# Mutating a minibinder against the OCT domain of Obg

The target was the OCT domain of the GTPase Obg from Chloroflexus aurantiacus.

Target sequence: LPEVDENAFTIEREGEAFRVRGIKIERLIAMSNLDQDEALDRIQRVLEASGINEALIAAGVQDGDLVRIGRAELVWDD

Starting minibinder: MSKKKKRLILKYEREAIRAFSKKLKEEKGLSPKEKLRIKRRFKRRLKEIVKELKKMPEEEIEALLKSDKFEEEILKIIEEVLEEN

Structure prediction before any mutation:
């Protein structure tokens, strides 16, 4: 079987929002209780470490834009 | 928490972050280190505010967002963050 890069991700525009897709990040979102601050902090750390934040910046994200990952809606702030 | 309440809190965050970003860009003479400190303080303050919003009935959050005083309240928060240093 071809090896799947679970760390791979894509970024697309979804209206005025940015849609992030990727096996690892979507699984993290699915497993997280988004009402907990600790879960949101962990998600933010993974977004930074995975290069997703850098890619969002390159795609033109601005402060206040929506970032959608799985069922999560996050607000971008630099 | 209801879908509507989540959307109201998200709207608050979007408006606060956009206002902060605009105000920070207007500040002259700040070093990158000072900007980073100010950004960290703002993020901490916003997290605290979101916790308080989660405790409010959604009708009160909606009224807050529609208030003539909403922009003024956001600017006061931003000024406090800027003045702590």
């Amino acid at each position: 079987l071809p090896e799947v890069d679970e760390n791979a991700f894509t970024i697309e525009r979804e209206g005025e929002a940015f849609r992030v897709r990727g096996i690892k990040i979507e699984r993290l979102i699915a497993m997280s209780n988004l009402d907990q601050d600790e879960a949101l902090d962990r998600i933010q750390r993974v977004l930074e470490a995975s290069g997703i934040n850098e890619a969002l910046i390159a795609a033109g994200v601005q402060d206040g834009d929506l970032v959608r990952i799985g069922r999560a809606e996050l607000v971008w702030d630099d | 928490m209801s879908k509507k309440k989540k959307r109201l809190i998200l709207k608050y965050e979007r408006e606060a972050i956009r206002a902060f970003s605009k105000k920070l860009k207007e500040e002259k003479g700040l070093s990158p280190k000072e900007k980073l400190r100010i950004k960290r303080r703002f993020k901490r303050r916003l997290k605290e505010i979101v916790k308080e919003l989660k405790k409010m009935p959604e009708e009160e959050i909606e009224a807050l967002l529609k208030s003539d005083k909403f922009e003024e309240e956001i600017l006061k928060i931003i000024e406090e963050v800027l003045e702590e240093n």

Every structure and every effect on binding described here was predicted by computer, and none was measured.

1. L10F was predicted to weaken binding sharply relative to the starting design. L10, in the binder's first helix, had rested against L66, E73 and V75 on the target's strands. With phenylalanine there, the binder could not be placed on the target with confidence, so no new contacts could be read. A broad, rigid ring may be too much for the space between helix and strands. The starting design remained the current lead.

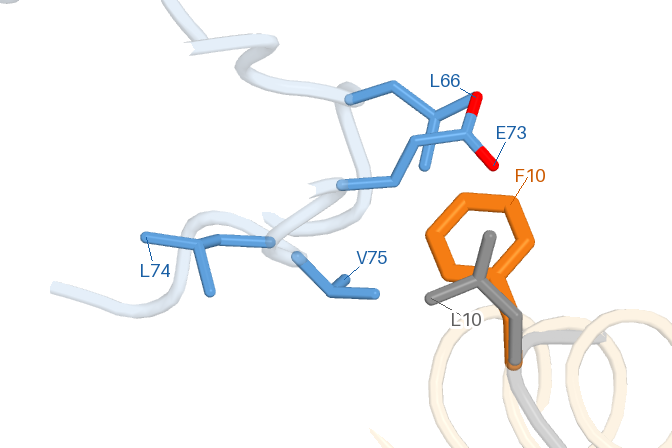
L10F laid onto the earlier design's pose beside target L66, E73, L74 and V75, with the old side chain in gray, the new one in orange and target residues in blue. Only one of the repeated predictions is pictured each time, with dashes for its possible hydrogen bonds; some don't hold up in repeat predictions, and the text doesn't count them.

2. R18H was predicted to be strongly deleterious. Arginine at this first-helix position had lain against target G64 and formed a salt bridge with D65, whereas histidine only grazed D63. Histidine is shorter and mostly uncharged at neutral pH, which probably left it unable to pair with the aspartate. R18 was kept.

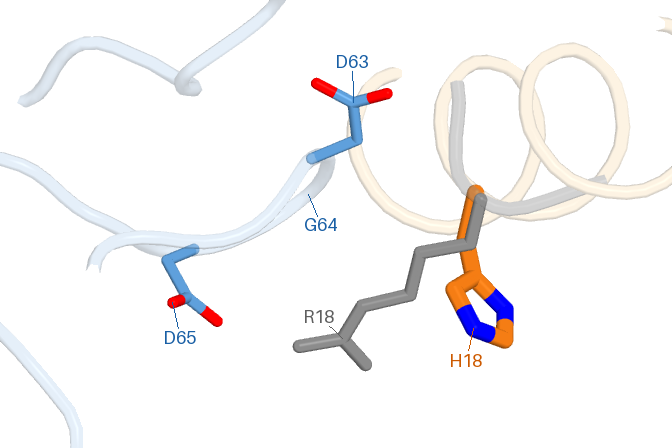
R18H with target D63, G64 and D65.

3. Another mutation at that position, R18Y, was predicted to weaken binding. Tyrosine kept neither the contact with target G64 nor the salt bridge to D65, and found no lasting partner of its own. The penalty was smaller than for histidine, but both results suggest that a ring is a poor substitute for a flexible, positively charged side chain here. The current lead stood.

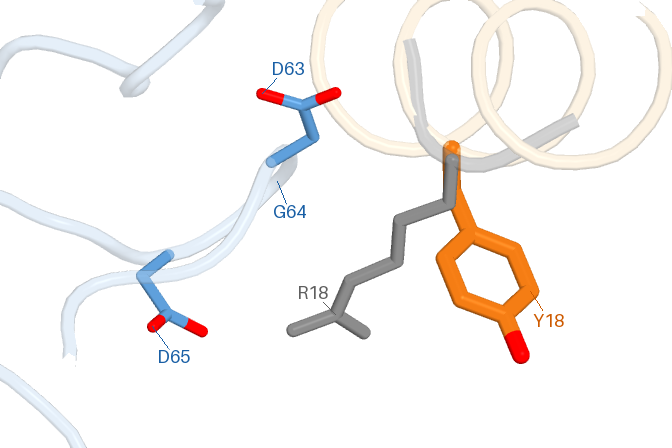
R18Y with target D63, G64 and D65.

4. For I17H, the predicted effect was deleterious. I17, also in the first helix, had sat against target D63, V75 and D77, and histidine held on to only V75 and D77. In the binder's second helix, K43 lost its hydrogen bond to the backbone of target D78, and K47 lost its salt bridge with D41. A flat, polar ring may fit this spot less well than a branched hydrocarbon, shifting the binder enough to disturb distant contacts. The mutation was dropped.

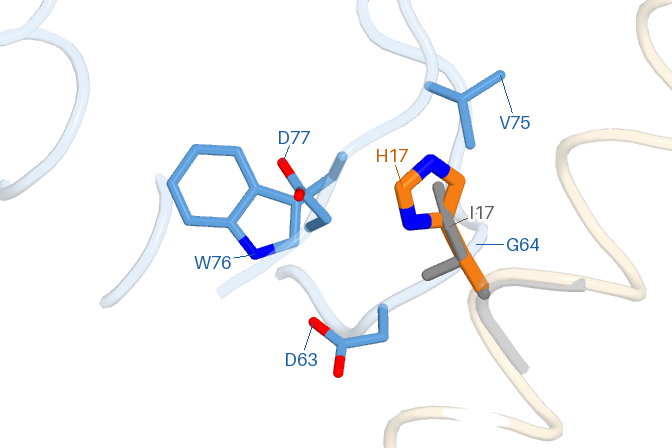
I17H with target D63, G64, V75, W76 and D77.

5. K51R was predicted to strengthen binding. This second-helix position formed a salt bridge with D37, in a target helix, both before and after the mutation. The variant also brought binder E13 into contact with target V75. Arginine reaches a little farther than lysine and can meet a carboxylate with paired hydrogen bonds, so it may have made the same bridge more securely and settled the binder as a whole. This variant became the current lead.

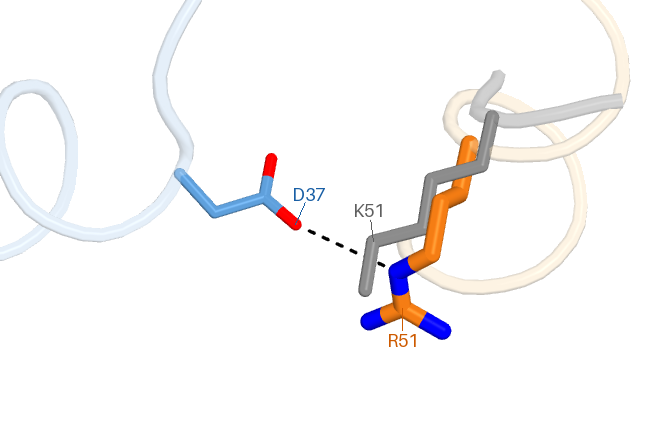
K51R with target D37.

6. With R14M, predicted binding became much weaker. R14 had been doing two jobs from the first helix, donating a hydrogen bond to the backbone of target G64 while lying across L66 and V75. The methionine variant gave no reliable model of the complex. Methionine can imitate the greasy stem of arginine but has neither its charge nor its hydrogen bond donors, which suggests that the polar tip mattered. R14 stayed.

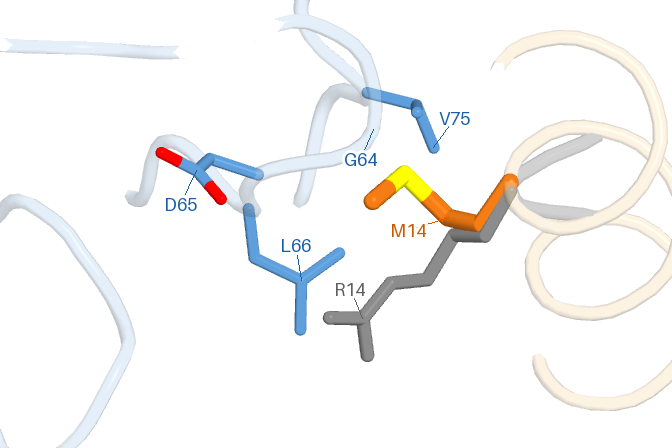
R14M laid onto the earlier design's pose, with target G64, D65, L66 and V75.

7. K43M carried a large predicted cost to binding. In the current lead, K43 extended from the second helix to touch target D77 and hydrogen bond to the backbone of D78, the last residue of the target chain. Methionine kept only the contact with D77. Binder K39 traded its salt bridge with D78 for a backbone hydrogen bond and close contact with that residue, while binder E13 left target V75. The rearrangement apparently could not make up for removing an amino group from so acidic a spot, and the mutation was discarded.

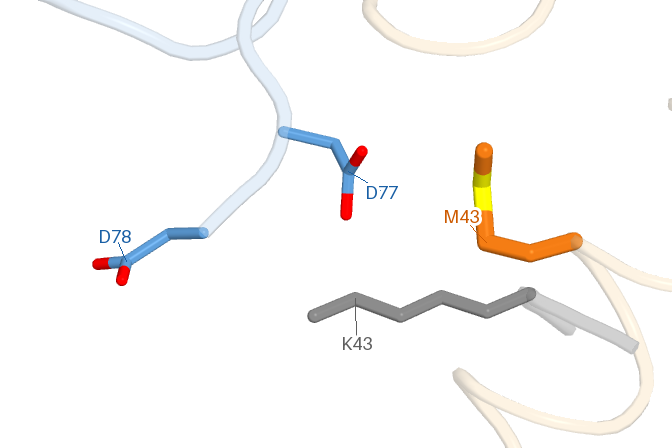
K43M with target D77 and D78.

8. Binding was predicted to weaken with K54N. Farther along the second helix, K54 had made a hydrogen bond to the backbone of target D35 and a salt bridge with D37 in the current lead. Asparagine made no persistent contact, and binder K43 also lost its hydrogen bond to the D78 backbone. Although asparagine can donate hydrogen bonds, it is neutral and was probably too short to reach. K54 was retained.

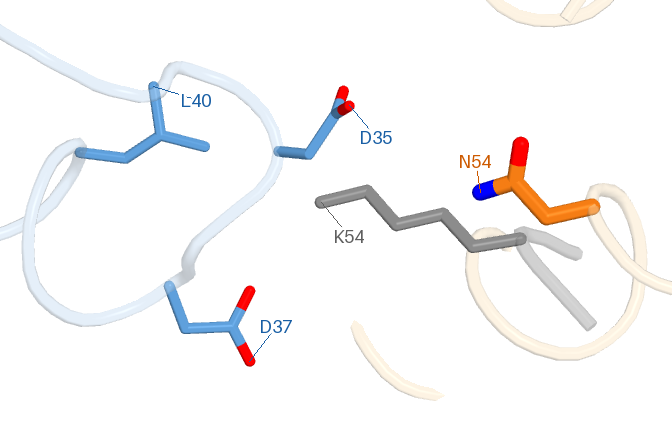
K54N with target D35, D37 and L40.

9. K43N was predicted to be highly deleterious. Where lysine had rested on target D77 and bonded to the backbone of D78, asparagine only brushed D77. Binder K39 again moved against D78 and bonded to its backbone, and binder K54 gained a salt bridge with target D35, but these did not rescue the variant. Taken with methionine, this suggests that neither length nor polarity alone was enough at position 43. The current lead was unchanged.

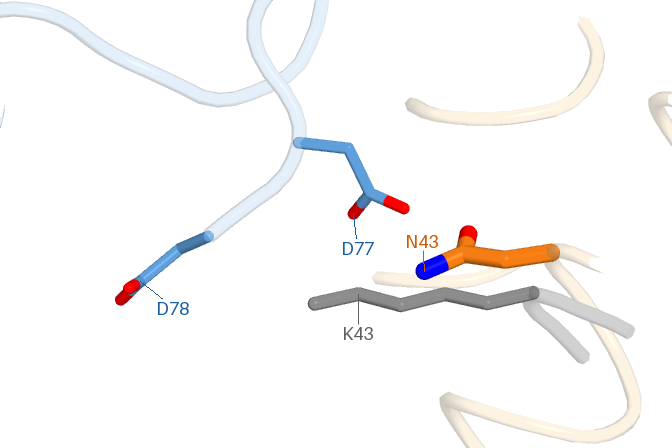
K43N with target D77 and D78.

10. K54T was predicted to weaken binding. Like asparagine, threonine gave up the hydrogen bond to the target D35 backbone and the salt bridge with D37, with no steady contact in their place. Binder K43 picked up a salt bridge with target D77, which did not offset the loss. Both short, neutral replacements point to a need for reach and positive charge, and lysine stayed in place.

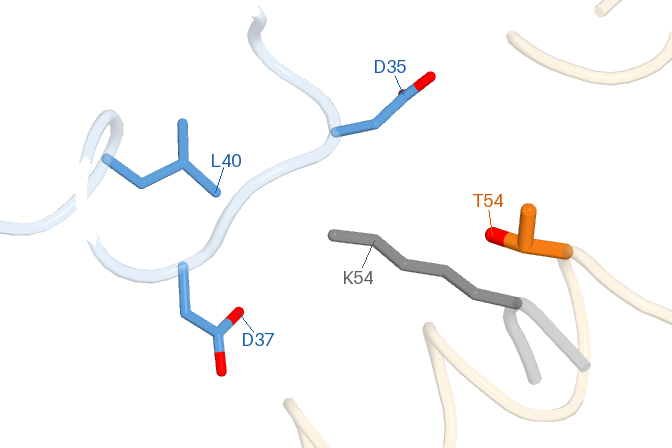
K54T with target D35, D37 and L40.

11. L10I was predicted to be beneficial. In the current lead, L10's only steady partner was target E73, and isoleucine touched the same residue, so the contacts do not explain the gain. Isoleucine has the same volume as leucine but branches closer to the backbone. It may simply have fitted the target's strands better, without the bulk that phenylalanine brought. The variant, now carrying K51R and L10I, took over as the current lead.

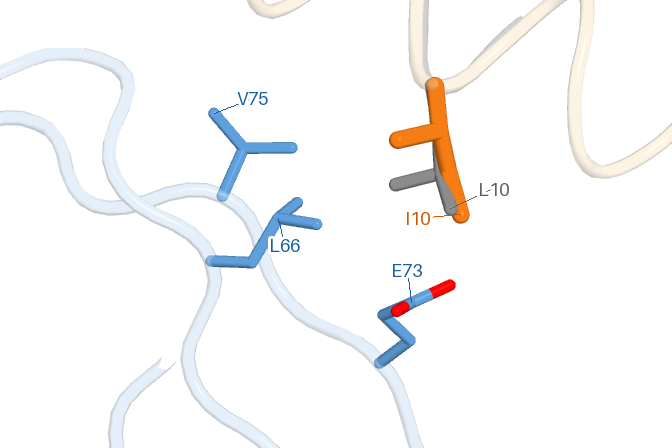
L10I with target L66, E73 and V75.

12. R14F was predicted to weaken binding severely. The arginine had bonded to the backbone of target G64 and covered L66 and V75, and without it the modelled complex was again too uncertain to interpret. Phenylalanine might seem a natural partner for leucine and valine, but like methionine it is uncharged and offers nothing to a backbone carbonyl. Hydrophobic contact alone appeared insufficient, and R14 was kept.

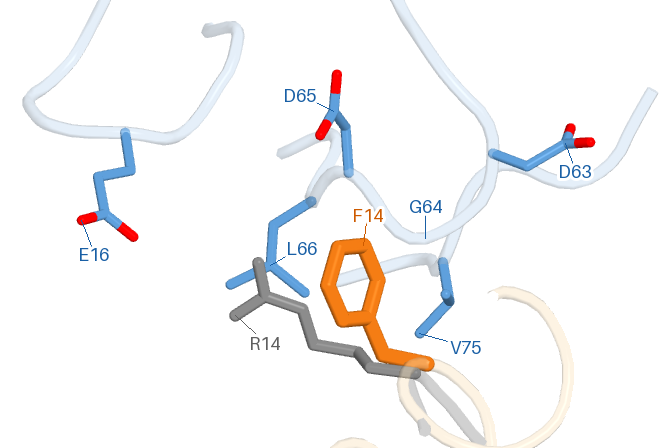
R14F laid onto the earlier design's pose, with target E16, D63, G64, D65, L66 and V75.

13. The prediction for K43F was strongly deleterious. Lysine had touched target D77 and bonded to the D78 backbone, while the phenylalanine variant had no dependable binding pose. Methionine, asparagine and phenylalanine differ widely in shape, but all lack a positive charge. That shared loss, next to the target's acidic tail, is the simplest explanation for their results. The mutation was not carried forward.

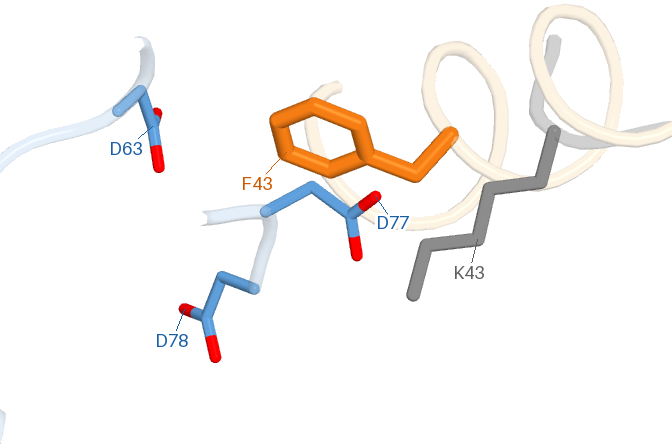
K43F with target D63, D77 and D78.

14. S21Y was predicted to weaken binding greatly. S21, in the first helix, had nestled against target D63 and hydrogen bonded to it. Tyrosine still touched D63 but lost that bond, reaching instead to hydrogen bond with D77 and the backbone of D78. Binder K39 also gained a bond to the D78 backbone. The added contacts did not translate into a better prediction, perhaps because the close bond to D63 was worth more, or because the ring crowded a spot suited to a small residue. Serine remained.

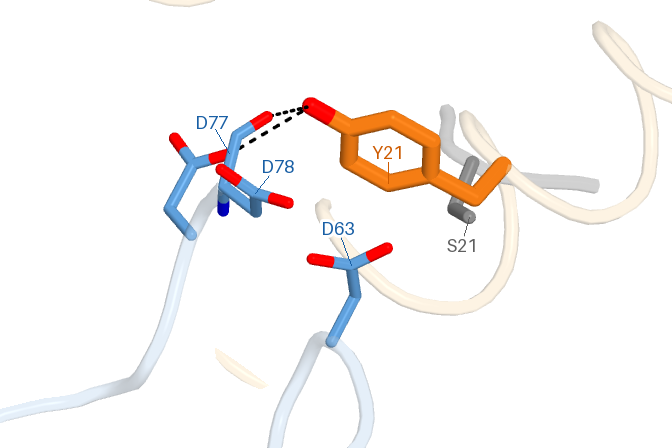
S21Y with target D63, D77 and D78.

15. F42W was predicted to strengthen binding. F42, in the second helix, had made no consistent contact with the target. Tryptophan formed a hydrogen bond with target D77, and its neighbour in the binder, K43, gained one to the backbone of the same residue. The indole ring keeps the aromatic character of phenylalanine and adds an NH donor, which probably let this position engage the acidic tail. The mutation joined K51R and L10I in the current lead.

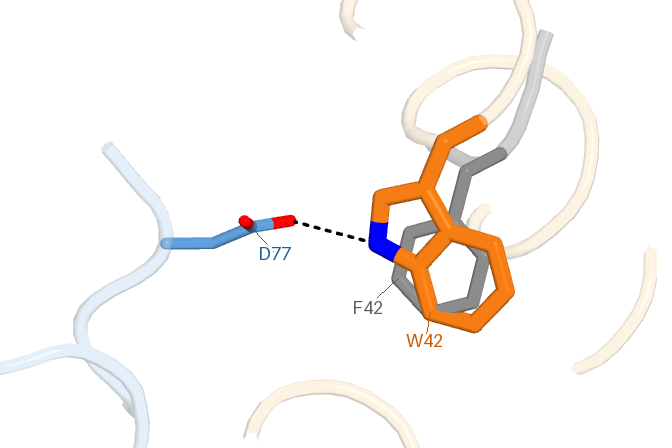
F42W with target D77.

16. R40K was predicted to be neutral. Although position 40 lies in the second helix near interface residues, neither arginine nor lysine engaged the target steadily. Exchanging one positive side chain for another away from the contact surface would be expected to matter little. The current lead kept R40.

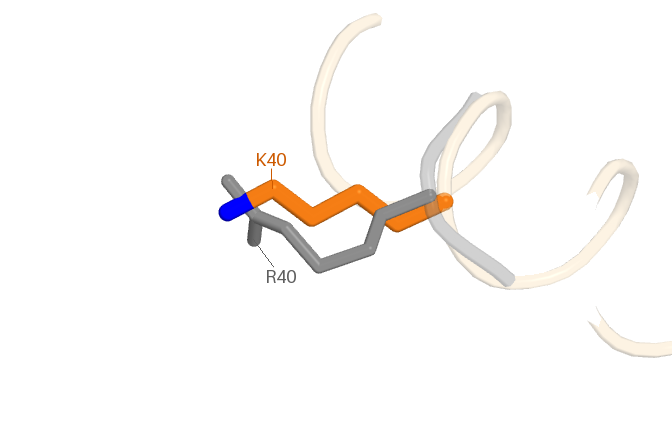
R40K, with no target residue close enough to be drawn.

17. I17V left predicted binding about the same. Valine preserved isoleucine's contacts with target D63, V75 and D77 and also touched G64. It is one carbon smaller but similarly branched and nonpolar, which may be why it was tolerated where histidine was not. With no clear gain, I17 was retained.

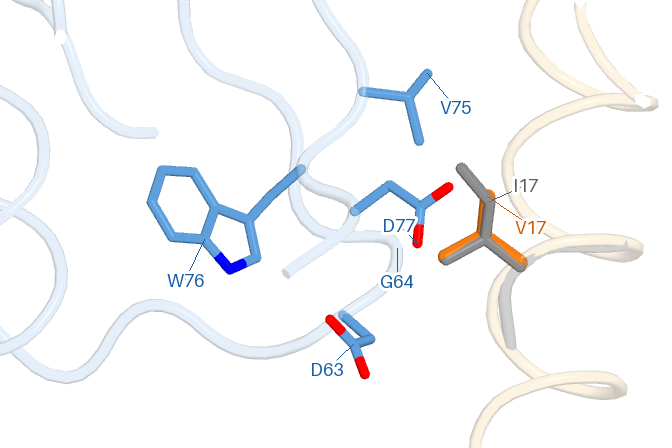
I17V with target D63, G64, V75, W76 and D77.

18. D68G was predicted to be strongly deleterious. This position lies in a binder loop, and neither aspartate nor glycine made a steady contact with the target. Even so, binder W42 lost its hydrogen bond to target D77, and binder K47 no longer lay against D37. The effect was presumably indirect: glycine may have loosened the loop and changed how the helices were presented, though the contacts cannot establish this. D68 stayed.

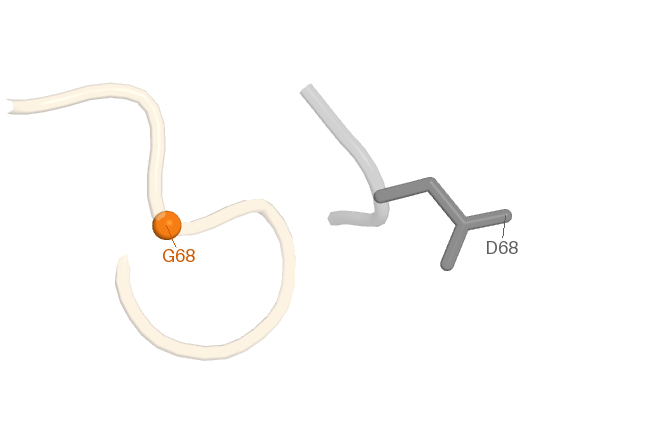
D68G with the old binder laid onto the new pose and no target residue close enough to be drawn.

19. E73K, in the binder's fourth helix, had a neutral predicted effect. Neither the glutamate nor the lysine held a contact with the target. Reversing a charge might be expected to help against so acidic a partner, but this position was probably too far away to matter. The current lead was left as it was.

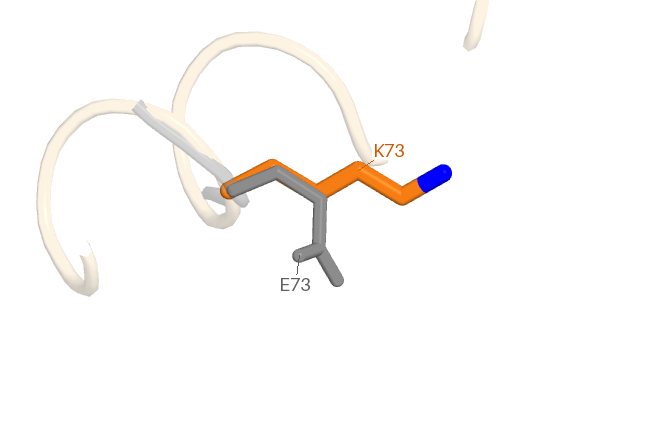
Binder mutation E73K, with no target residue close enough to be drawn.

The best design overall carried L10I, F42W and K51R. It was predicted to bind much more strongly than the starting design, and its interface was modelled with confidence.

Final minibinder: MSKKKKRLIIKYEREAIRAFSKKLKEEKGLSPKEKLRIKRRWKRRLKEIVRELKKMPEEEIEALLKSDKFEEEILKIIEEVLEEN

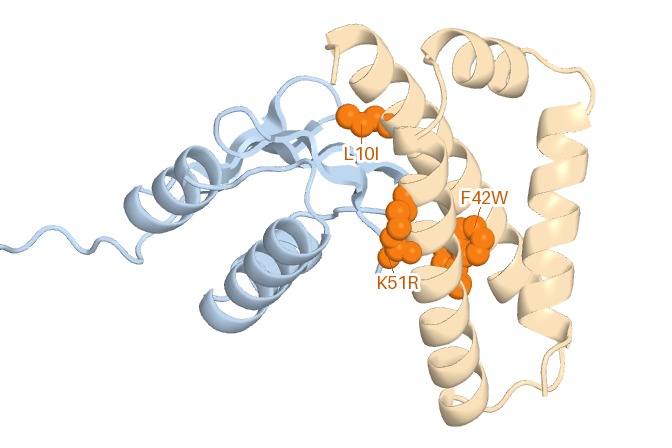
The whole final complex, with the target in pale blue, the binder in pale orange and the side chains that differ from the start as orange spheres.

Against this target, the predictions favor a binder with two helices sharing the work. The first covers the target's strands and D63, with R14 bonding to the G64 backbone while lying over L66 and V75, and R18 pairing with D65. Around those arginines it does best with compact side chains: isoleucine at 10 against target E73, isoleucine or valine at 17 against V75, and serine at 21 to hydrogen bond with D63.

The second helix is favored when it offers donors and long, positive side chains to the target's aspartates. W42 and K43 hold the tail at D77 and D78, R51 pairs with D37, and K54 reaches the backbone of D35. K47 bridges to D41, although it was never varied itself.

The predictions argue against removing the positive charge at binder positions 14, 18, 43 or 54, against the rings tried at 10, 17 and 21, and against glycine at loop position 68. The changes at 40 and 73, away from the interface, made little difference. The predicted gains all came from swaps within a chemical family that left the main polar contacts in place.